Researcher: A phenylalanine on a loop of Peptidase E from Bacteroidota lies against two helices of our 84-residue minibinder.

The target sequence is: MRNFRLIILLLLLSSGLKGFSNPPHKFYVSVMEIRQKDKTLQITFSVFWDDWSRYLEEKHQLRANLTAQDEDPRAESILKTYLKQVIAVDVNGKPVKLSYIGREYNVDLMYCYLEIDNIDAISKIAIENKFFLDYIDEQQNIVHVILSKNRKSLLLDKDKPKGLLNFSTN

The starting binder is: DDEEEFREYKRLFIRYAYILRHLEPVLDDNDDDDDNDEERERAYEQLFKLAREMVETFFEVFGDKGGGDNDVTEFLIRFFRRFQ

A model of the two together, with the target as the first chain:
């Protein structure tokens, strides 16, 4: 089934190749994975660090020298504040507090780690992710929620910055 | 500089492969629900746009080089390897 979808996409591409003249860097994404371990939701947020660097330069007039030994510590301070402003999670209809744990770089990606404590069974979870939605019109924010063996996903954007996922059991 | 340009194209393909890897589950995880039809359509739209960019980037790398009959095959092999 998945390989068939890819084949169809490639066939559609061959019919629509004419008219491509645009710059290649139109795709801006973030990925949020939410996993439950015991009573904690572990959140891994990832974005390409060059996109974050450009944001810092354009919106904060900060050339932070990301990934380098002398990276400006304001880059992380701004990130913590920004993630708090753009990410919100409701579990079973109640808002929950996100705690920033830290971040790291891995090649082209910046990984940011967050946690939510004191969570028991989840029957529903709502995620709002407005990362870059007011900065880049084509920003896409992908969310994966993995509870035990169940995975459900959201694709959030400017037209739909929040989504709700239902899980069948507590 | 050809080496730097090639390095930038490699980063771009890696970026596209990463995005595709994370868009695909949106299609699979949401197949069964009527409320997910809108999500599925939006994911298909982004996959289509991404695939167009990948092919356009391929032509930028290989289109004017006058490569041999195996250049397209080699690109497709590397491209699809990232989705396995």
């Amino acid at each position: 089934m998945r390989n068939f979808r890819l084949i169809i996409l490639l066939l559609l591409l061959s019919s629509g190749l004419k008219g491509f003249s645009n710059p290649p860097h139109k795709f801006y994404v973030s990925v949020m994975e939410i996993r439950q371990k015991d009573k904690t939701l572990q959140i891994t947020f990832s974005v390409f660090w060059d996109d974050w660097s450009r944001y810092l330069e354009e919106k904060h007039q900060l050339r932070a020298n990301l990934t380098a030994q002398d990276e400006d510590p304001r880059a992380e301070s701004i990130l913590k504040t920004y993630l708090k402003q753009v990410i919100a999670v409701d579990v079973n209809g109640k808002p929950v507090k996100l705690s920033y744990i830290g971040r790291e770089y891995n090649v082209d990606l910046m990984y940011c780690y967050l946690e939510i404590d004191n969570i028991d069974a989840i029957s529903k979870i709502a995620i709002e992710n407005k990362f870059f939605l007011d900065y880049i019109d084509e920003q896409q924010n992908i969310v994966h929620v993995i509870l035990s063996k169940n995975r459900k996903s959201l694709l959030l954007d400017k037209d739909k910055p929040k989504g709700l996922l239902n899980f069948s059991t507590n | 500089d050809d080496e730097e340009e090639f390095r930038e194209y490699k980063r771009l393909f890696i970026r596209y492969a990463y995005i595709l890897r994370h868009l695909e589950p949106v299609l699979d995880d949401n197949d069964d629900d009527d409320d997910n039809d809108e999500e599925r359509e939006r994911a298909y739209e982004q996959l289509f746009k991404l695939a167009r960019e990948m092919v356009e980037t391929f032509f930028e790398v290989f289109g004017d080089k006058g490569g041999g009959d195996n250049d397209v095959t080699e690109f497709l092999i590397r491209f699809f390897r990232r989705f396995q």

What surrounds that ring?

Modeller: That is the target's F27. Nearby are the acidic D50 and D51 and a sheet carrying V29, V31, F48 and L155. All structures and binding changes here come from computation, not experiment. Each trial starts from the parent, the best design so far.

Researcher: What happens with R15L/E24D, in binder helix 1?

Modeller: Predicted binding is far weaker, and the binder has no reliable placement. Its R15 bridges to the target's D50 and D51, hydrogen-bonds to the F27 backbone and rests on F48. Leucine cannot make those polar links. Binder E24 has no lasting contact, so R15L is the likelier cause, though it is not isolated.

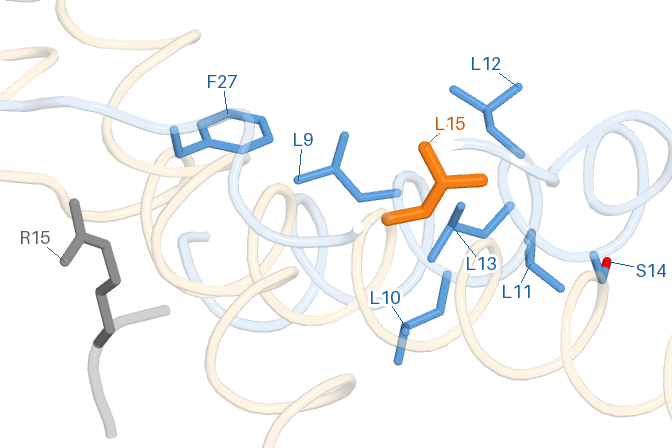
R15L overlaid on the parent's pose near target L12 and F27, with the old side chain gray, the new one orange and target residues blue. In every panel, a dashed line is a polar contact in that particular model; the text counts only contacts that most of the models share.

Researcher: And D29S/E39L, in the loop and helix 2?

Modeller: The pair is predicted to improve binding and becomes the parent. Serine hydrogen-bonds to the backbone of target S153, giving up aspartate's contacts with R151 and K152. Leucine lies against target L155, without glutamate's backbone bond or salt bridge to K160. Pairing two leucines may compensate, but either swap could be responsible.

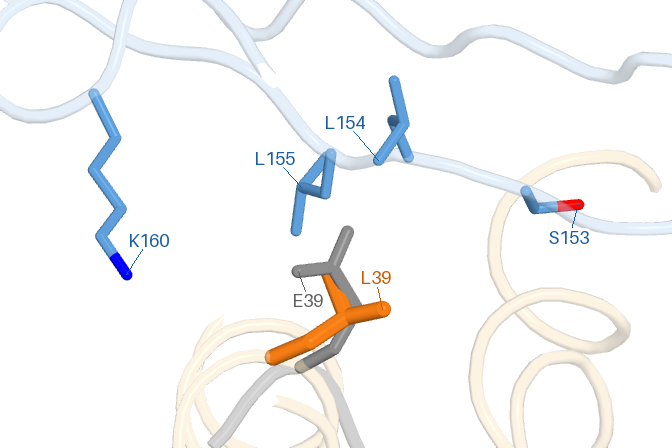
E39L beside target L154, L155 and K160.

Researcher: What does L50A do in helix 2?

Modeller: It is predicted to impair binding. Alanine still reaches target F27 but probably covers less of the ring than leucine. Binder L39 and R42 also lose interactions with target L155.

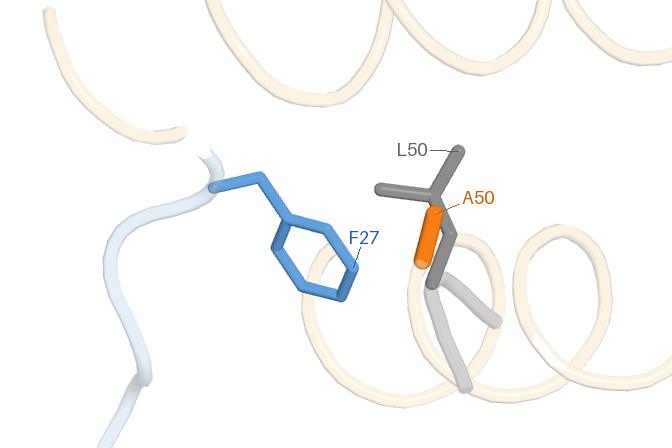
L50A beside target F27.

Researcher: How about Y18R in helix 1?

Modeller: The modelled interaction gets weaker. Tyrosine nestles among the target's V31, F48 and L109 and hydrogen-bonds to S46. Arginine gains a salt bridge to D108 but leaves V31 and S46, suggesting this largely nonpolar patch prefers a ring.

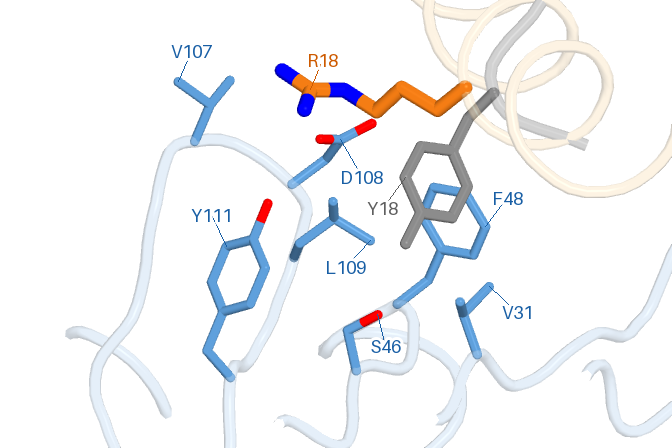
Y18R among target V31, S46, F48, D108 and L109.

Researcher: And R52K in helix 2?

Modeller: It is predicted to be neutral, so the parent stays. Arginine has no consistent partner, and lysine only grazes target L11.

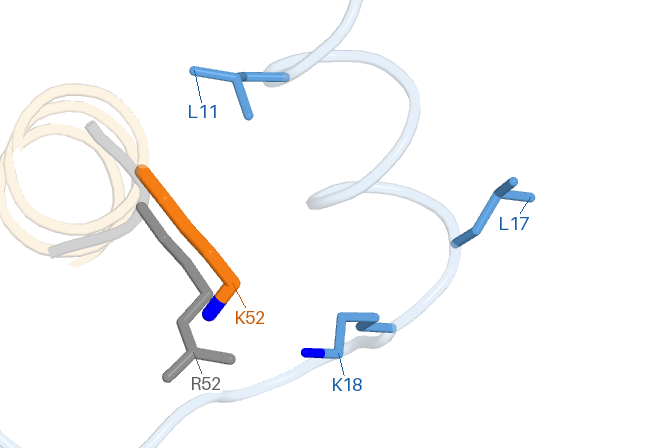
R52K near target L11, L17 and K18.

Researcher: What about N30D/K49E, in the loop and helix 2?

Modeller: This variant is predicted to bind more weakly. Aspartate loses asparagine's faint contacts around target S153, while glutamate leans on F27 as lysine does. Binder R42 also lets go of target L155. Extra negative charge may be unfavorable, but the two effects cannot be separated.

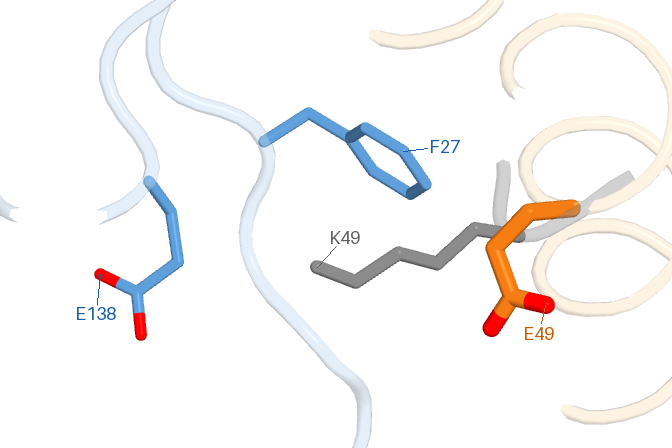
K49E near target F27 and E138.

Researcher: How does R15Y/M54W fare, across helices 1 and 2?

Modeller: It is predicted to be deleterious. Tyrosine keeps arginine's bond to the target's F27 backbone and its contact with F48, but loses the salt bridges to D50 and D51. Tryptophan newly reaches target F4. The missing positive charge plausibly outweighs that added packing.

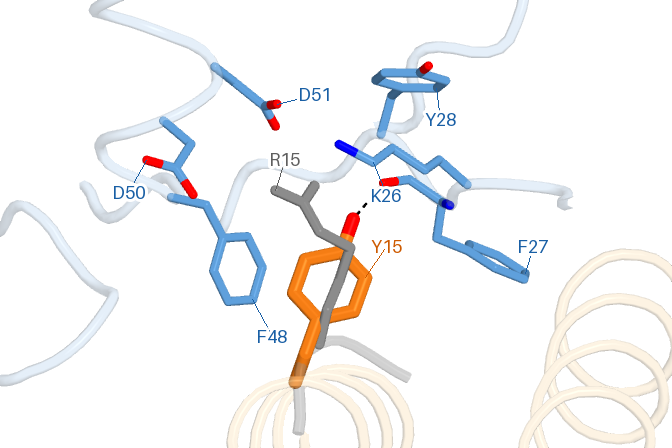
R15Y among target F27, F48, D50 and D51.

Researcher: And I19M in helix 1?

Modeller: Predicted binding is about the same, and isoleucine stays. Methionine keeps target V29 and trades F27 for Q140, apparently an even exchange.

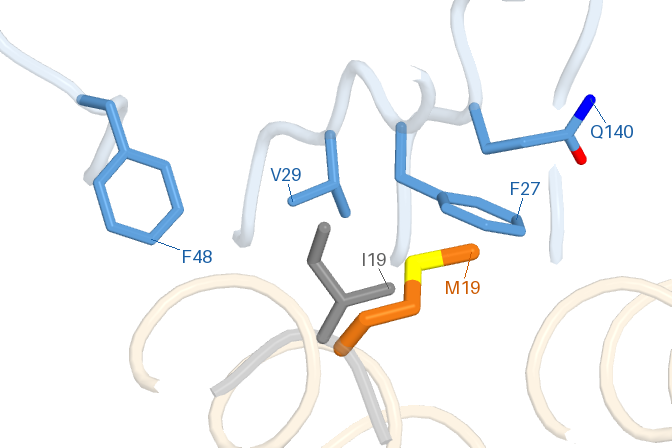
I19M near target F27, V29 and Q140.

Researcher: What of I19K/F80M, which also alters helix 3?

Modeller: Predicted binding is weaker. Lysine still touches target F27 and V29, and neither side chain at binder position 80 holds a contact. Since methionine is tolerated at 19, the cost may be a charge against nonpolar groups, though F80M could affect the binder's own fold.

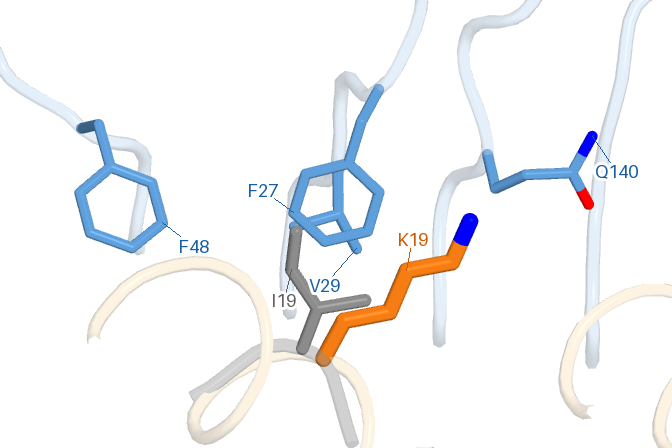
I19K near target F27, V29 and F48.

Researcher: And L50W/R52W in helix 2?

Modeller: The modelled interaction gets much weaker. Binder W50 spreads beyond leucine's partner, target F27, to V29 and Q140, while W52 finds no stable partner. The binder shifts, and its S29 loses the bond to the target's S153 backbone. Crowding at position 50 is a reasonable guess, though neither tryptophan is tested alone.

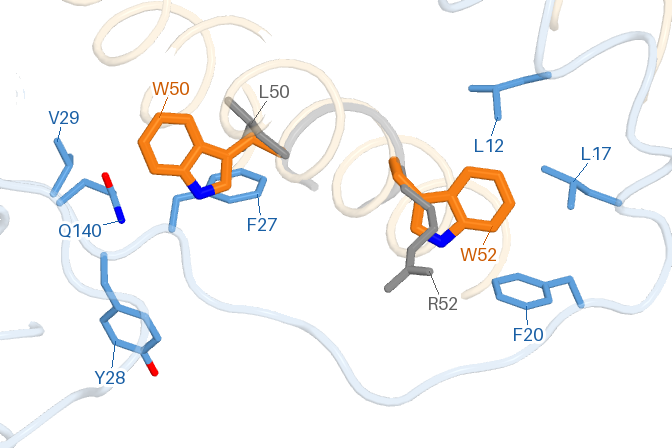
L50W/R52W with target F20, F27, V29 and Q140.

Researcher: What does P25M do, late in helix 1?

Modeller: It is predicted to be beneficial and is carried forward. Proline only brushes target R151, whereas methionine lies along H144 and R151 and hydrogen-bonds to R151 through its backbone. Binder N30 also gains bonds to target N150 and R151, although binder S29 loses its backbone partner. Longer reach and a backbone freed from proline's ring may both help.

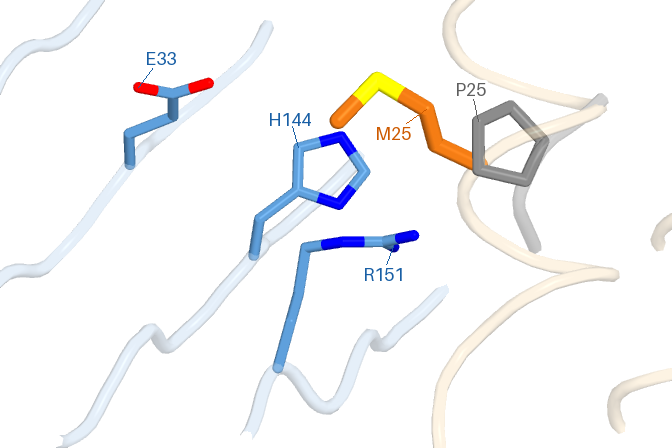
P25M beside target H144 and R151.

Researcher: How about R11K/V55F, in helices 1 and 2?

Modeller: Predicted binding hardly changes, and neither swap is kept. Lysine skims target D108 just as arginine does, and phenylalanine meets the same target residues as valine, L11 and L12.

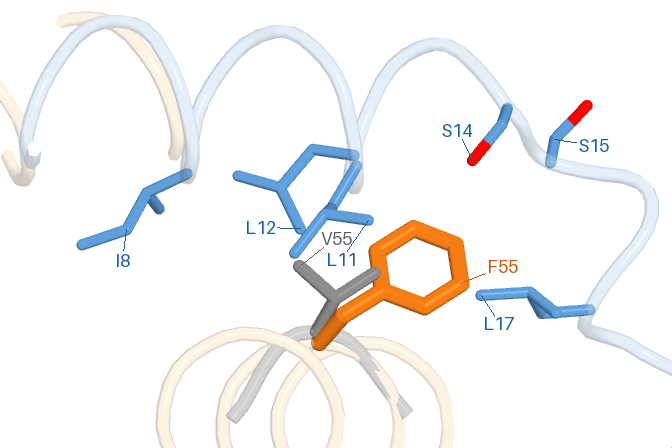
V55F beside target L11 and L12.

Researcher: And R81E in helix 3?

Modeller: The charge reversal is predicted to be neutral and is left behind. Neither side chain settles against the target, which probably explains the indifference.

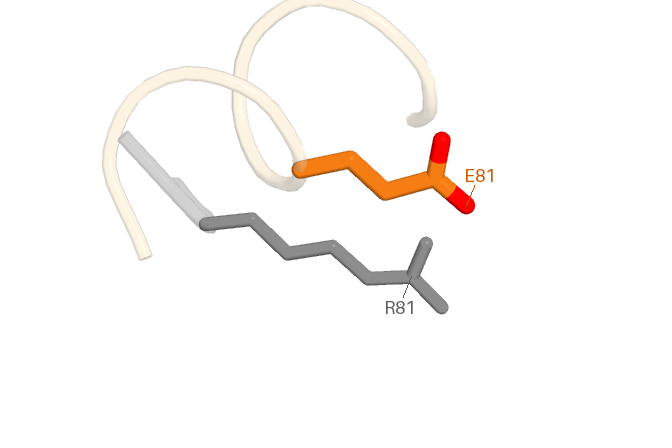
R81E, with no target residue close enough to draw.

Researcher: What about D28E, at the end of helix 1?

Modeller: The modelled interaction is about as strong, so the parent stands. Aspartate touches target M1, while the longer glutamate forms a salt bridge with R151. Packing lost around the target's M1 and F4 may cancel that gain.

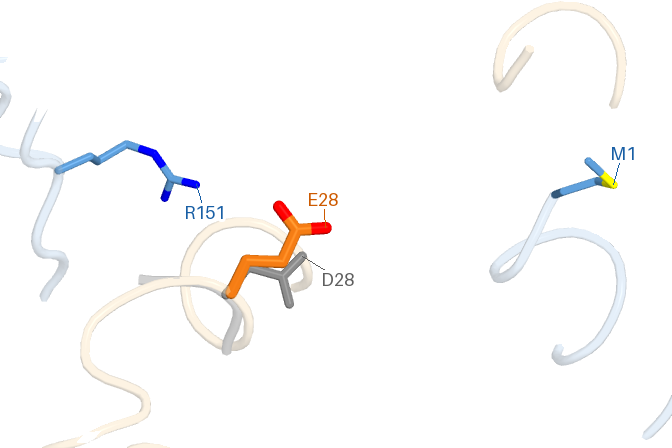
D28E near target M1 and R151.

Researcher: And I14R/E53Q, in helices 1 and 2?

Modeller: This design is predicted to bind more tightly and becomes the parent. Isoleucine scarcely reaches target D108, but arginine makes a salt bridge to it. Glutamine keeps glutamate's contact with target H25. Unlike Y18R, this engages D108 without sacrificing the binder's tyrosine, which may explain the gain, although E53Q could contribute.

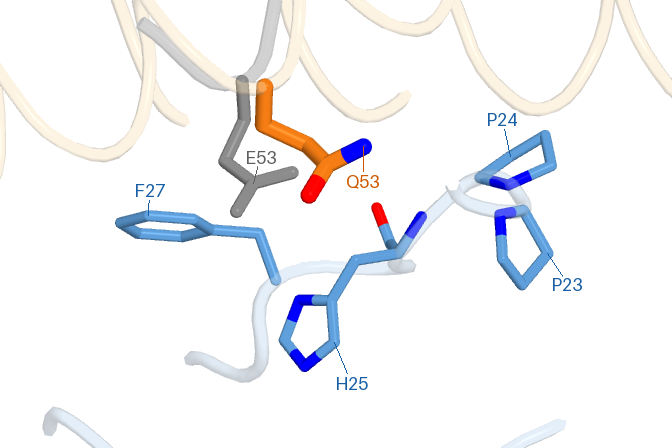
E53Q near target P24, H25 and F27.

Researcher: What happens with Y18F/H22N in helix 1?

Modeller: Predicted binding is essentially unchanged, and the pair is not adopted. Phenylalanine keeps the target's V31, F48 and L109 but loses the hydrogen bond to S46. Asparagine, like histidine, touches target V31 and bonds to H144. The ring at binder position 18 seems to matter more than its hydroxyl.

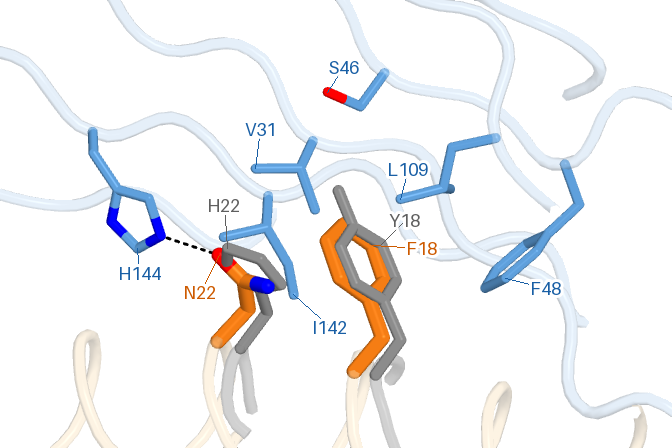
Y18F/H22N among target V31, S46, F48, L109 and H144.

Researcher: And F13A/A43L, in helices 1 and 2?

Modeller: Together they are predicted to impair binding. Leucine meets target L155 more fully than alanine, but the binder moves and its L39 leaves target L154. Binder position 13 has no regular target contact either way, so any harm from losing that ring is probably indirect.

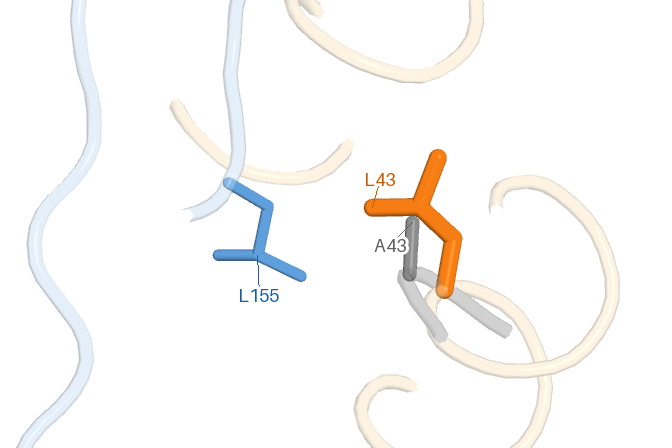
A43L beside target L155.

Researcher: Which design comes out best overall?

Modeller: The one carrying I14R/P25M/D29S/E39L/E53Q, whose predicted binding is far stronger than the starting binder's.

Its sequence is: DDEEEFREYKRLFRRYAYILRHLEMVLDSNDDDDDNDELRERAYEQLFKLARQMVETFFEVFGDKGGGDNDVTEFLIRFFRRFQ

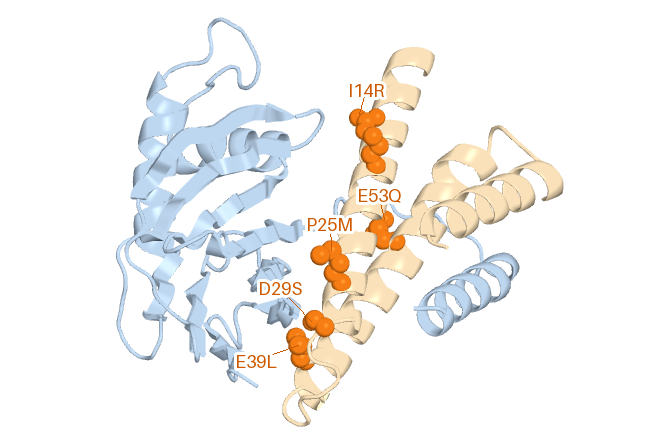
The final complex, with the target pale blue, the binder pale orange and side chains that differ from the start as orange spheres.

Researcher: So what does this target want from a binder?

Modeller: On helix 1, the predictions favor arginine at 15 for the target's D50 and D51, an aromatic ring at 18 for its V31, F48 and L109, and a nonpolar side chain at 19 beside its V29. They also favor methionine over proline at 25, against target H144 and R151, and accept histidine or asparagine at 22 as a hydrogen-bond partner for H144. On helix 2, leucine at 50 appears well sized for target F27.

Arginine at 14 facing target D108, serine at 29 facing S153 and leucine at 39 facing L155 also look useful, though each is supported only by a paired swap. The predictions argue against removing the binder's charge at 15, putting charge at 18 or 19, and shrinking or, less certainly, enlarging position 50. New contacts do not seem to repay the loss of those central interactions.